Minibinder variants against a bacterial DUF433 domain-containing protein

This site on a bacterial DUF433 domain-containing protein asks a binder to handle charge and grease side by side. Two arginines flank a glycine and a methionine in one loop, while a second stretch runs from an aspartate into two tyrosines and a proline. A partner has to cover nonpolar surface while leaving the charged groups either paired or open to water.

Target sequence: MGMSFEKGPLMLELDRITQQPEVMGGKACIRGMRVTVSTVVGQIGAGYTVDEVLADYPYLEREDIMQALRYAAWRAEEREVQLAGGT

Starting binder, 90 residues: SNIRVPIDFDGLTYESLLAGVAPYVKKGDETAEKVVEALVKAYKAGDIKTLQRLKKRLEIDLAAAEEPDDKRIYEALIAAVQQLIEKLQQ

Co-folded model of the target and the binder:
């Protein structure tokens, strides 16, 4: 049920962010891979630079990280609006 | 957690390593394909440091996985990379 988040203009530009029920429990991920946005953003939040993350993830690209951060920013704005009638 | 992947070390290719992890992944799994490609490249280059970095990253990704199928895929990939590291250290 928690798949009902509304997409905004930033989400429409996020072609590297995927959400598939069979991948990481439906969490937001990078390009269909089992690498979650939460993990990528969490690495930046722990103090790693974008370049450091890229050095350790040879199958990620800079834009993947940028879009993960933009997705997180969009989600943070949406946290104040809870969908009524969920259950 | 004690997964052992069948690996042909002398003839390692993308296809042979992907076949070795196949029991643990769905056909066409994007994660397995990208990781296997990176492992084969690093192994053929003898690049133990890159293999060690990949293993650490896979462990972070495993920790983020909540579903058993997601965990199994990462556990298999971690086992594969450890076996490659050990082979290069012989």
């Amino acid at each position: 049920m928690g798949m009902s988040f509304e997409k905004g203009p930033l989400m429409l530009e996020l072609d590297r962010i995927t959400q598939q029920p069979e991948v990481m429990g439906g969490k937001a991920c990078i390009r269909g891979m089992r690498v979650t946005v939460s993990t990528v953003v969490g690495q930046i939040g722990a103090g790693y630079t974008v370049d450091e993350v890229l050095a350790d993830y040879p199958y990620l690209e800079r834009e993947d990280i940028m879009q993960a951060l933009r997705y997180a920013a969009w989600r943070a704005e949406e946290r104040e609006v809870q969908l009524a009638g969920g259950t | 957690s004690n997964i052992r992947v069948p690996i042909d070390f002398d003839g390692l290719t993308y296809e042979s390593l992907l076949a070795g992890v196949a029991p643990y992944v769905k056909k066409g799994d994007e994660t397995a394909e990208k990781v296997v490609e990176a492992l084969v490249k690093a192994y053929k280059a003898g690049d133990i440091k890159t293999l060690q970095r990949l293993k650490k990253r896979l462990e972070i990704d495993l920790a983020a996985a909540e579903e058993p199928d997601d965990k199994r895929i990462y556990e298999a990939l971690i086992a594969a990379v450890q076996q490659l590291i050990e082979k290069l250290q012989q």

All structures and binding changes here come from a computational model, with nothing measured at the bench. Each round mutates the parent, meaning the best design so far, and is judged against it.

Round 1 puts asparagine in place of binder Arg53, and the model expects binding to fall sharply. The arginine, on helix 3, forms a salt bridge with target Asp56. Asparagine is shorter and uncharged, so it probably cannot span that gap, and the variant has no reliable placement on the target. The parent stays.

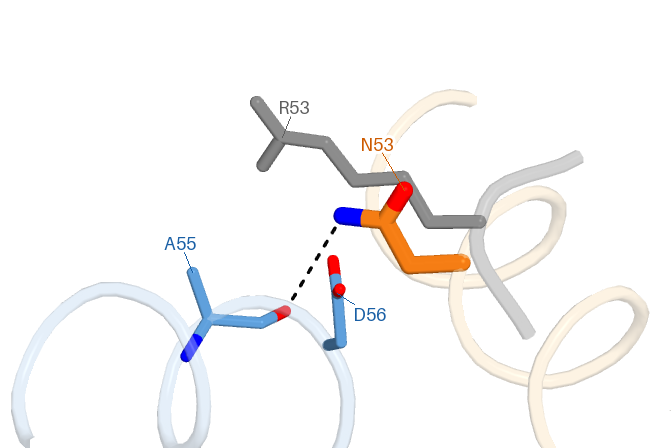
Asparagine in place of binder Arg53, with the old side chain gray, the new one orange, and target Ala55 and Asp56 blue. Throughout, dashed lines are the polar contacts of just the one model drawn; some don't hold up in repeat predictions, and the text doesn't count them.

In round 2, the mutant with alanine in place of binder Lys34 is predicted to be affinity-enhancing. The lysine, on helix 2, lies against target Tyr59, whereas the alanine meets target Met33 and the binder shifts. Binder Ala38 now reaches target Tyr59, binder Arg53 rests on target Ala55, and binder Arg57 hydrogen-bonds to the backbone of target Asp56 instead of to target Gln43. Binder Asp61 lets go of target Tyr57. Removing a long, positive side chain may let the helices settle more comfortably. This variant becomes the parent.

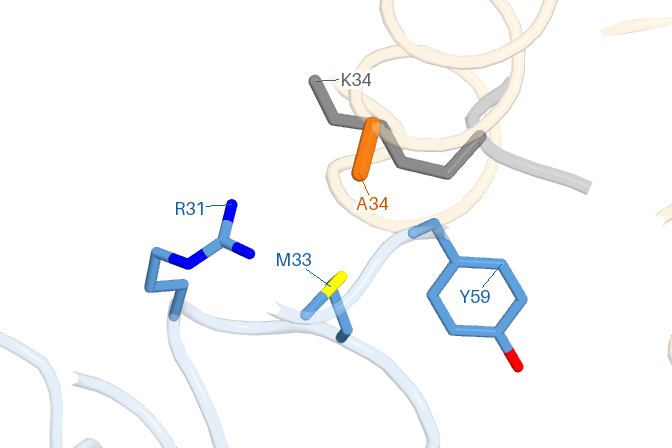
Alanine in place of binder Lys34, with target Arg31, Met33 and Tyr59.

Round 3 tries tryptophan in place of binder Arg53, after which predicted affinity is greatly reduced. The parent's contact with target Ala55 gives way to a complex too uncertain to interpret. A rigid double ring may fit poorly where a flexible chain lies, and the mutation is dropped.

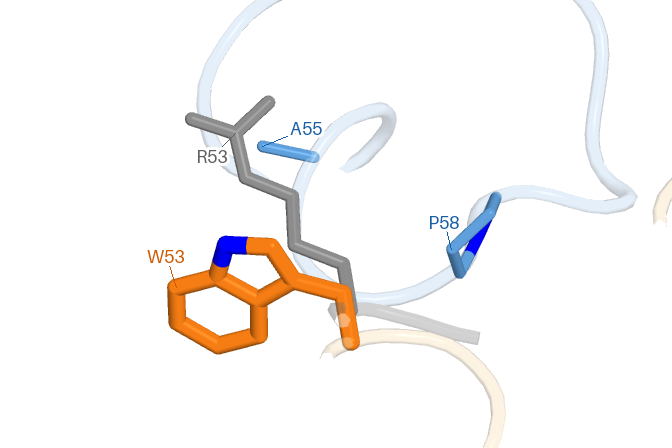
Tryptophan in place of binder Arg53, with target Ala55 and Pro58.

The round 4 variant, with tryptophan in place of binder Glu30, binds far more weakly in the model. The glutamate, at the start of helix 2, sits against target Gly32 and Met33. With tryptophan no dependable binding mode emerges, which suggests little room for bulk beside this loop. The parent is unchanged.

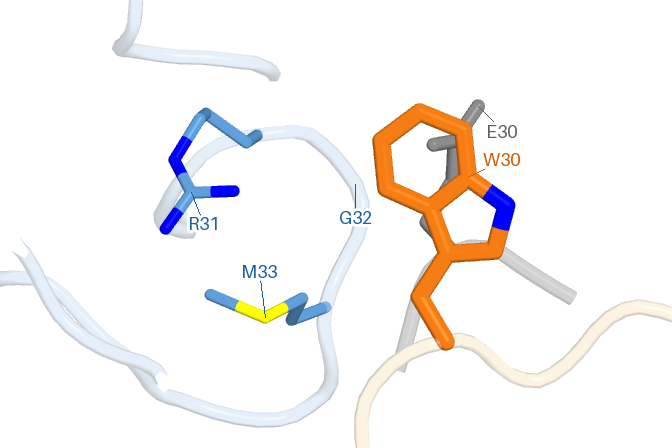
Tryptophan in place of binder Glu30, with target Arg31, Gly32 and Met33.

In round 5, leucine in place of binder Arg57 leaves computed affinity much diminished versus the parent. The arginine, on helix 3, holds target Asp56 by a salt bridge and a hydrogen bond to its backbone, and lies along target Tyr57 and Tyr59. Leucine, with neither charge nor side-chain donors, keeps only Tyr57. The binder shifts, and its Asp61 loses a hydrogen bond to target Tyr59. New contacts, including a salt bridge from binder Arg53 to target Asp56, apparently cannot compensate, so Arg57 stays.

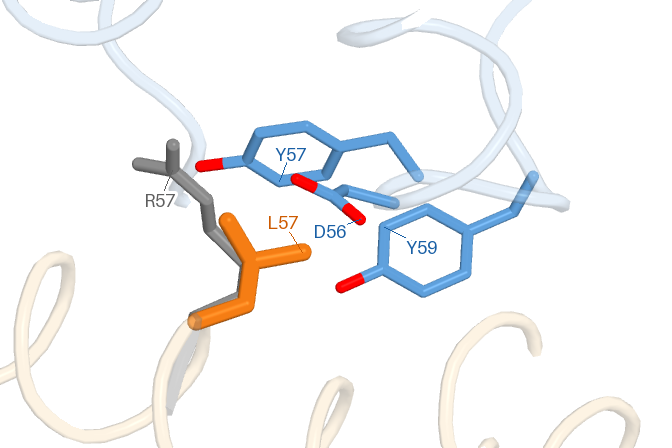
Leucine in place of binder Arg57, with the old binder overlaid on the new pose beside target Asp56, Tyr57 and Tyr59.

For arginine in place of binder Leu54, in round 6, the model expects binding to drop steeply. The leucine, on helix 3, makes a nonpolar contact with target Pro58, and the mutant cannot be placed with any certainty. Burying a long, charged group against a proline ring is a likely cost. Leucine is kept.

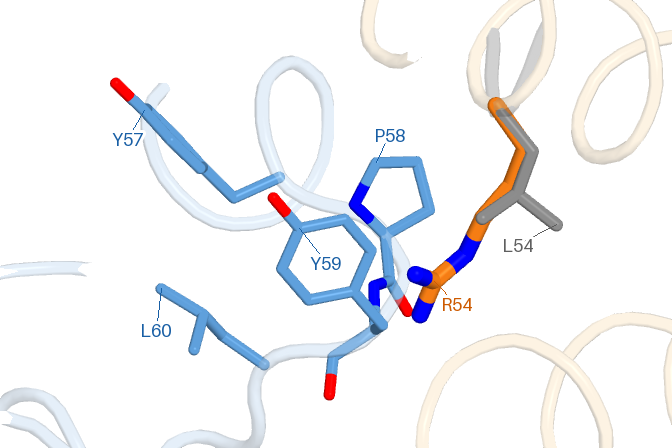
Arginine in place of binder Leu54, overlaid on the parent's pose, with target Tyr57, Pro58, Tyr59 and Leu60.

Round 7 combines glutamate in place of binder Thr31 with leucine in place of binder Asp70, and the prediction classes the mutant as strongly affinity-reducing. Both original residues engage target Arg34: the threonine hydrogen-bonds to its backbone from helix 2, and the aspartate pairs with its charge from helix 4. The variant yields no trustworthy complex, so the loss cannot be assigned to either mutation. Neither is kept.

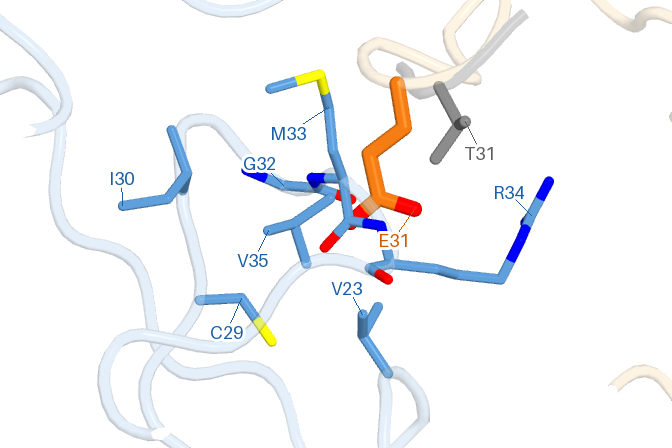
Glutamate in place of binder Thr31, overlaid on the parent's pose, with target residues including Gly32, Met33 and Arg34.

Round 8 brings serine in place of binder Ala34 and proline in place of binder Arg53, and modelled affinity is greatly reduced. Serine trades the contact with target Met33 for a hydrogen bond to target Arg31. Proline only grazes target Ala55 and Pro58, and binder Ala38 leaves target Tyr59. Proline may also disturb helix 3, though its effect is not isolated. The parent stands.

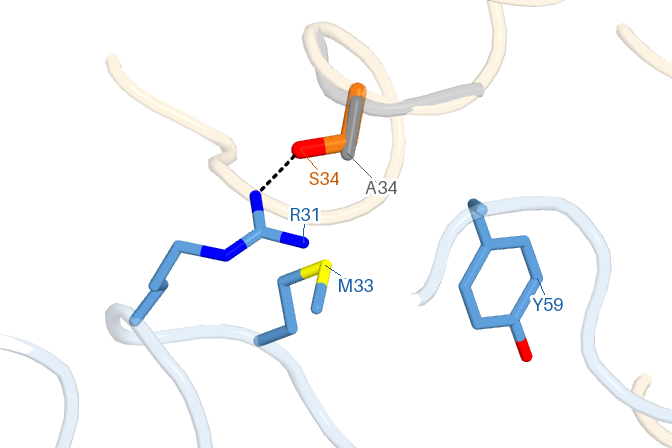
Serine in place of binder Ala34, with target Arg31, Met33 and Tyr59.

With tryptophan in place of binder Ile73, the round 9 variant is expected to bind much more weakly. The isoleucine, on helix 4, only brushes target Arg34. A larger ring might in principle stack on that arginine, but the model finds no convincing arrangement, perhaps because of crowding. Isoleucine remains.

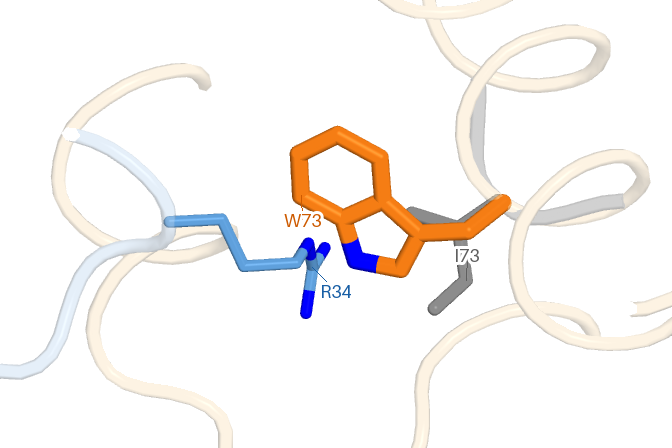
Tryptophan in place of binder Ile73, overlaid on the parent's pose, with target Arg34.

In round 10, isoleucine in place of binder Asp70 gives predicted affinity much improved over the parent. The salt bridge to target Arg34 disappears, yet isoleucine still lies against that residue. It may suit the arginine's hydrocarbon stem and cost less to remove from water, although the contacts alone do not explain so large a gain. The similar leucine in round 7 came with a second mutation, so the two cannot be compared directly. This variant is the new parent.

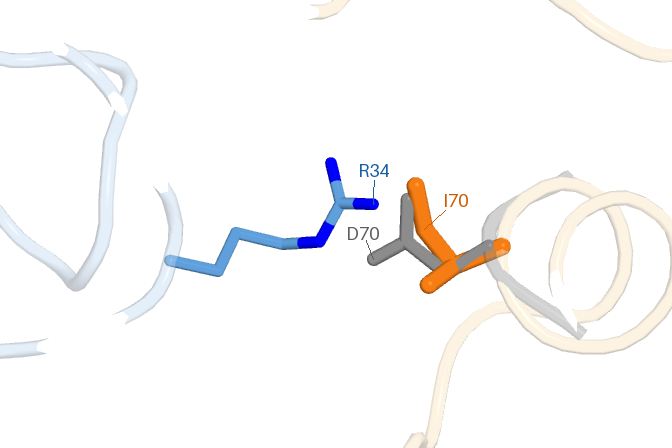
Isoleucine in place of binder Asp70, with target Arg34.

For round 11, with glutamate in place of binder Asp29 and leucine in place of binder Arg57, the model expects binding to fall a long way. In the parent, Asp29 reaches from a loop to form a salt bridge with target Arg34, and Arg57 grips target Asp56. The variant's position is unresolved. The leucine is harmful alone in round 5 and could account for this, leaving the glutamate's effect unknown. Both are discarded.

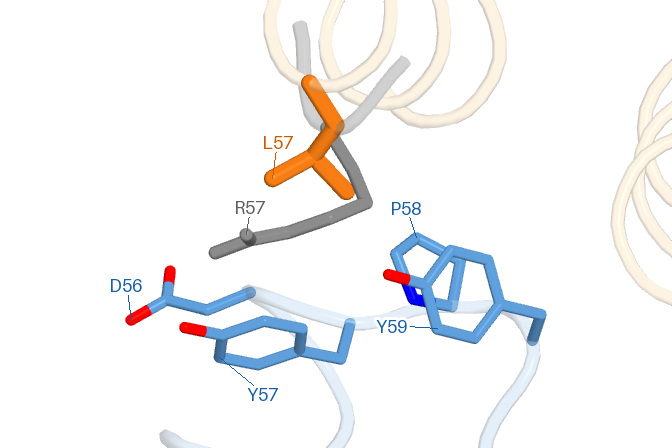
Leucine in place of binder Arg57, with target Asp56, Tyr57, Pro58 and Tyr59.

The round 12 mutant carries valine in place of binder Glu30 and tryptophan in place of binder Thr31, and is computed to be strongly affinity-reducing. The original pair lies along target Gly32, Met33 and Arg34, and no credible complex replaces that arrangement. Tryptophan plausibly blocks the close approach that lets threonine bond to the target backbone, but valine may contribute too. The parent is retained.

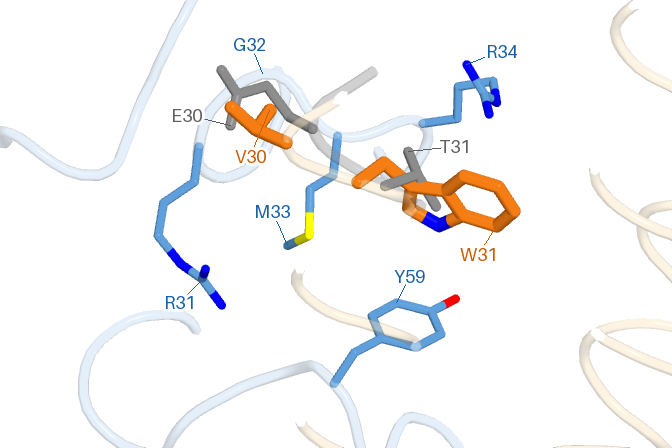
Tryptophan in place of binder Thr31 and valine in place of binder Glu30, with target Arg31 through Arg34 and Tyr59.

After alanine in place of binder Glu30 and lysine in place of binder Ile60, in round 13, predicted affinity is improved. Alanine preserves the contacts with target Gly32 and Met33. The isoleucine on helix 3 has no consistent target partner, whereas lysine forms a salt bridge with target Asp56, and binder Arg57 now also touches target Pro58. The added charge pair is a plausible cause, but neither mutation is tested alone. Both pass into the parent.

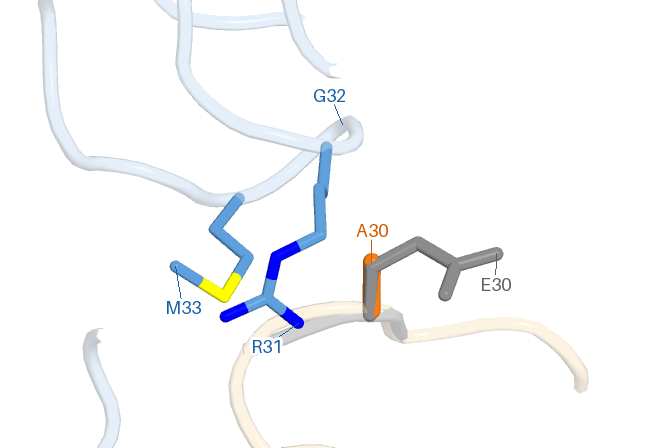
Alanine in place of binder Glu30, with target Arg31, Gly32 and Met33.

Round 14 has glutamate in place of both binder Thr31 and binder Ala34, and all told the variant is predicted to bind more weakly. The first glutamate keeps the hydrogen bond to the backbone of target Arg34 and adds a salt bridge to that residue, while the second pairs with target Arg31. However, binder Ala30 loses target Met33 and binder Ala38 loses target Tyr59. The new ion pairs may not repay the lost packing and the cost of dehydrating two carboxylates. Neither mutation goes forward.

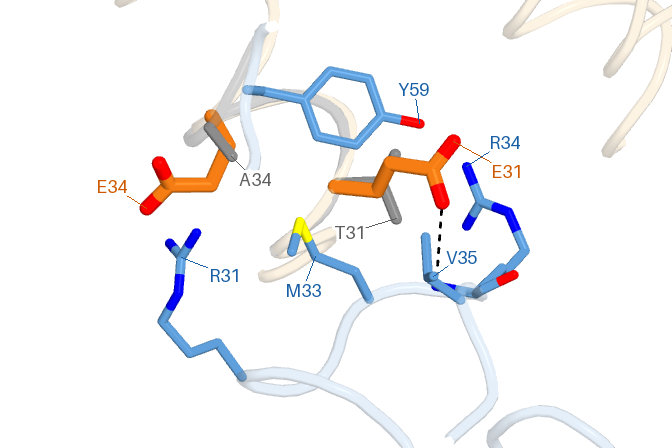
Glutamates in place of binder Thr31 and Ala34, with target Arg31, Met33, Arg34, Val35 and Tyr59.

In round 15, valine in place of binder Ala38 roughly retains the parent's modelled affinity. From helix 2, alanine touches target Tyr59, and valine reaches target Pro58 as well. There seems to be room for the extra carbons but no clear benefit, so the parent keeps alanine.

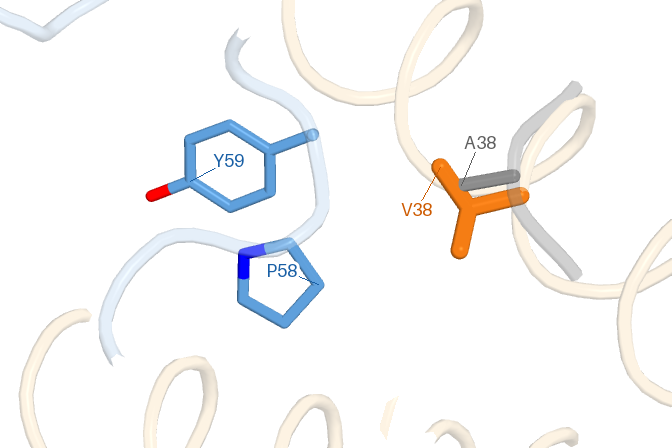
Valine in place of binder Ala38, with target Pro58 and Tyr59.

For valine in place of binder Arg57, in round 16, the model expects binding to fall markedly. Valine still meets target Tyr57 and Tyr59 but can make neither polar bond to target Asp56, and binder Lys60 loses its salt bridge there too. A new contact between binder Thr50 and target Pro58 appears to be poor compensation. As with leucine, nonpolar contact alone seems insufficient, and the mutation is set aside.

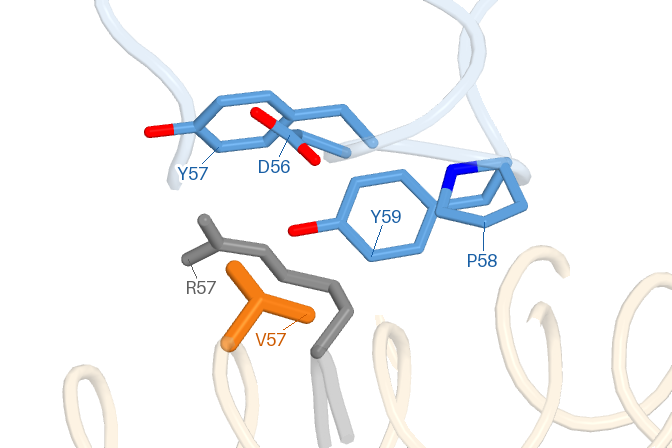
Valine in place of binder Arg57, with target Asp56, Tyr57, Pro58 and Tyr59.

The best design overall is the parent from round 13, with alanine in place of Glu30 and of Lys34, lysine in place of Ile60, and isoleucine in place of Asp70. It is predicted to bind far better than the start, and its interface is modelled with confidence.

Final binder: SNIRVPIDFDGLTYESLLAGVAPYVKKGDATAEAVVEALVKAYKAGDIKTLQRLKKRLEKDLAAAEEPDIKRIYEALIAAVQQLIEKLQQ

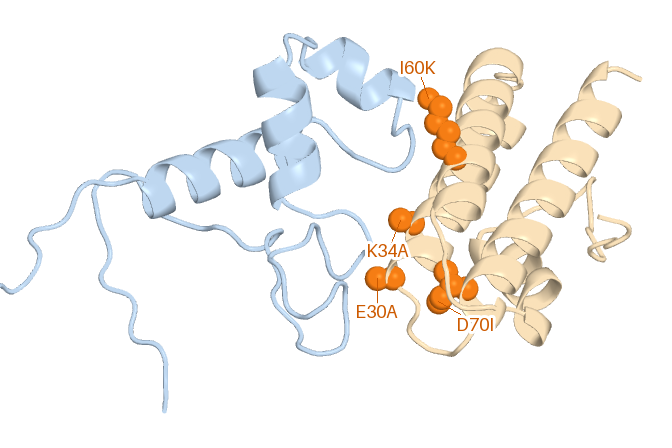
The whole final complex, with the target pale blue, the binder pale orange, and side chains that differ from the start as orange spheres.

Around target Asp56 through Tyr59, the predictions favor long, positive side chains next to nonpolar ones. Binder Arg57 is central, bonding to the aspartate while covering the proline and both tyrosines. Arginine is also preferred at binder position 53, and Lys60, favored together with Ala30, gives the aspartate another partner. Binder Leu54, Val35 and either alanine or valine at position 38 supply nonpolar cover for the patch formed by target Pro58 and Tyr59, and binder Asp61 hydrogen-bonds to that tyrosine.

Along target Arg31 through Arg34, the predictions favor small side chains: alanine at binder positions 30 and 34, and threonine at 31 to bond to the target backbone. Target Arg34 is best served by a mixed setting, with binder Asp29 and Tyr74 as polar partners and a nonpolar isoleucine at position 70. The predictions weigh against tryptophan beside this loop, arginine at binder position 54, short or ring-bearing replacements for binder Arg53, and aliphatic ones for binder Arg57. They also disfavor paired glutamates at binder positions 31 and 34, even though both find an arginine on the target.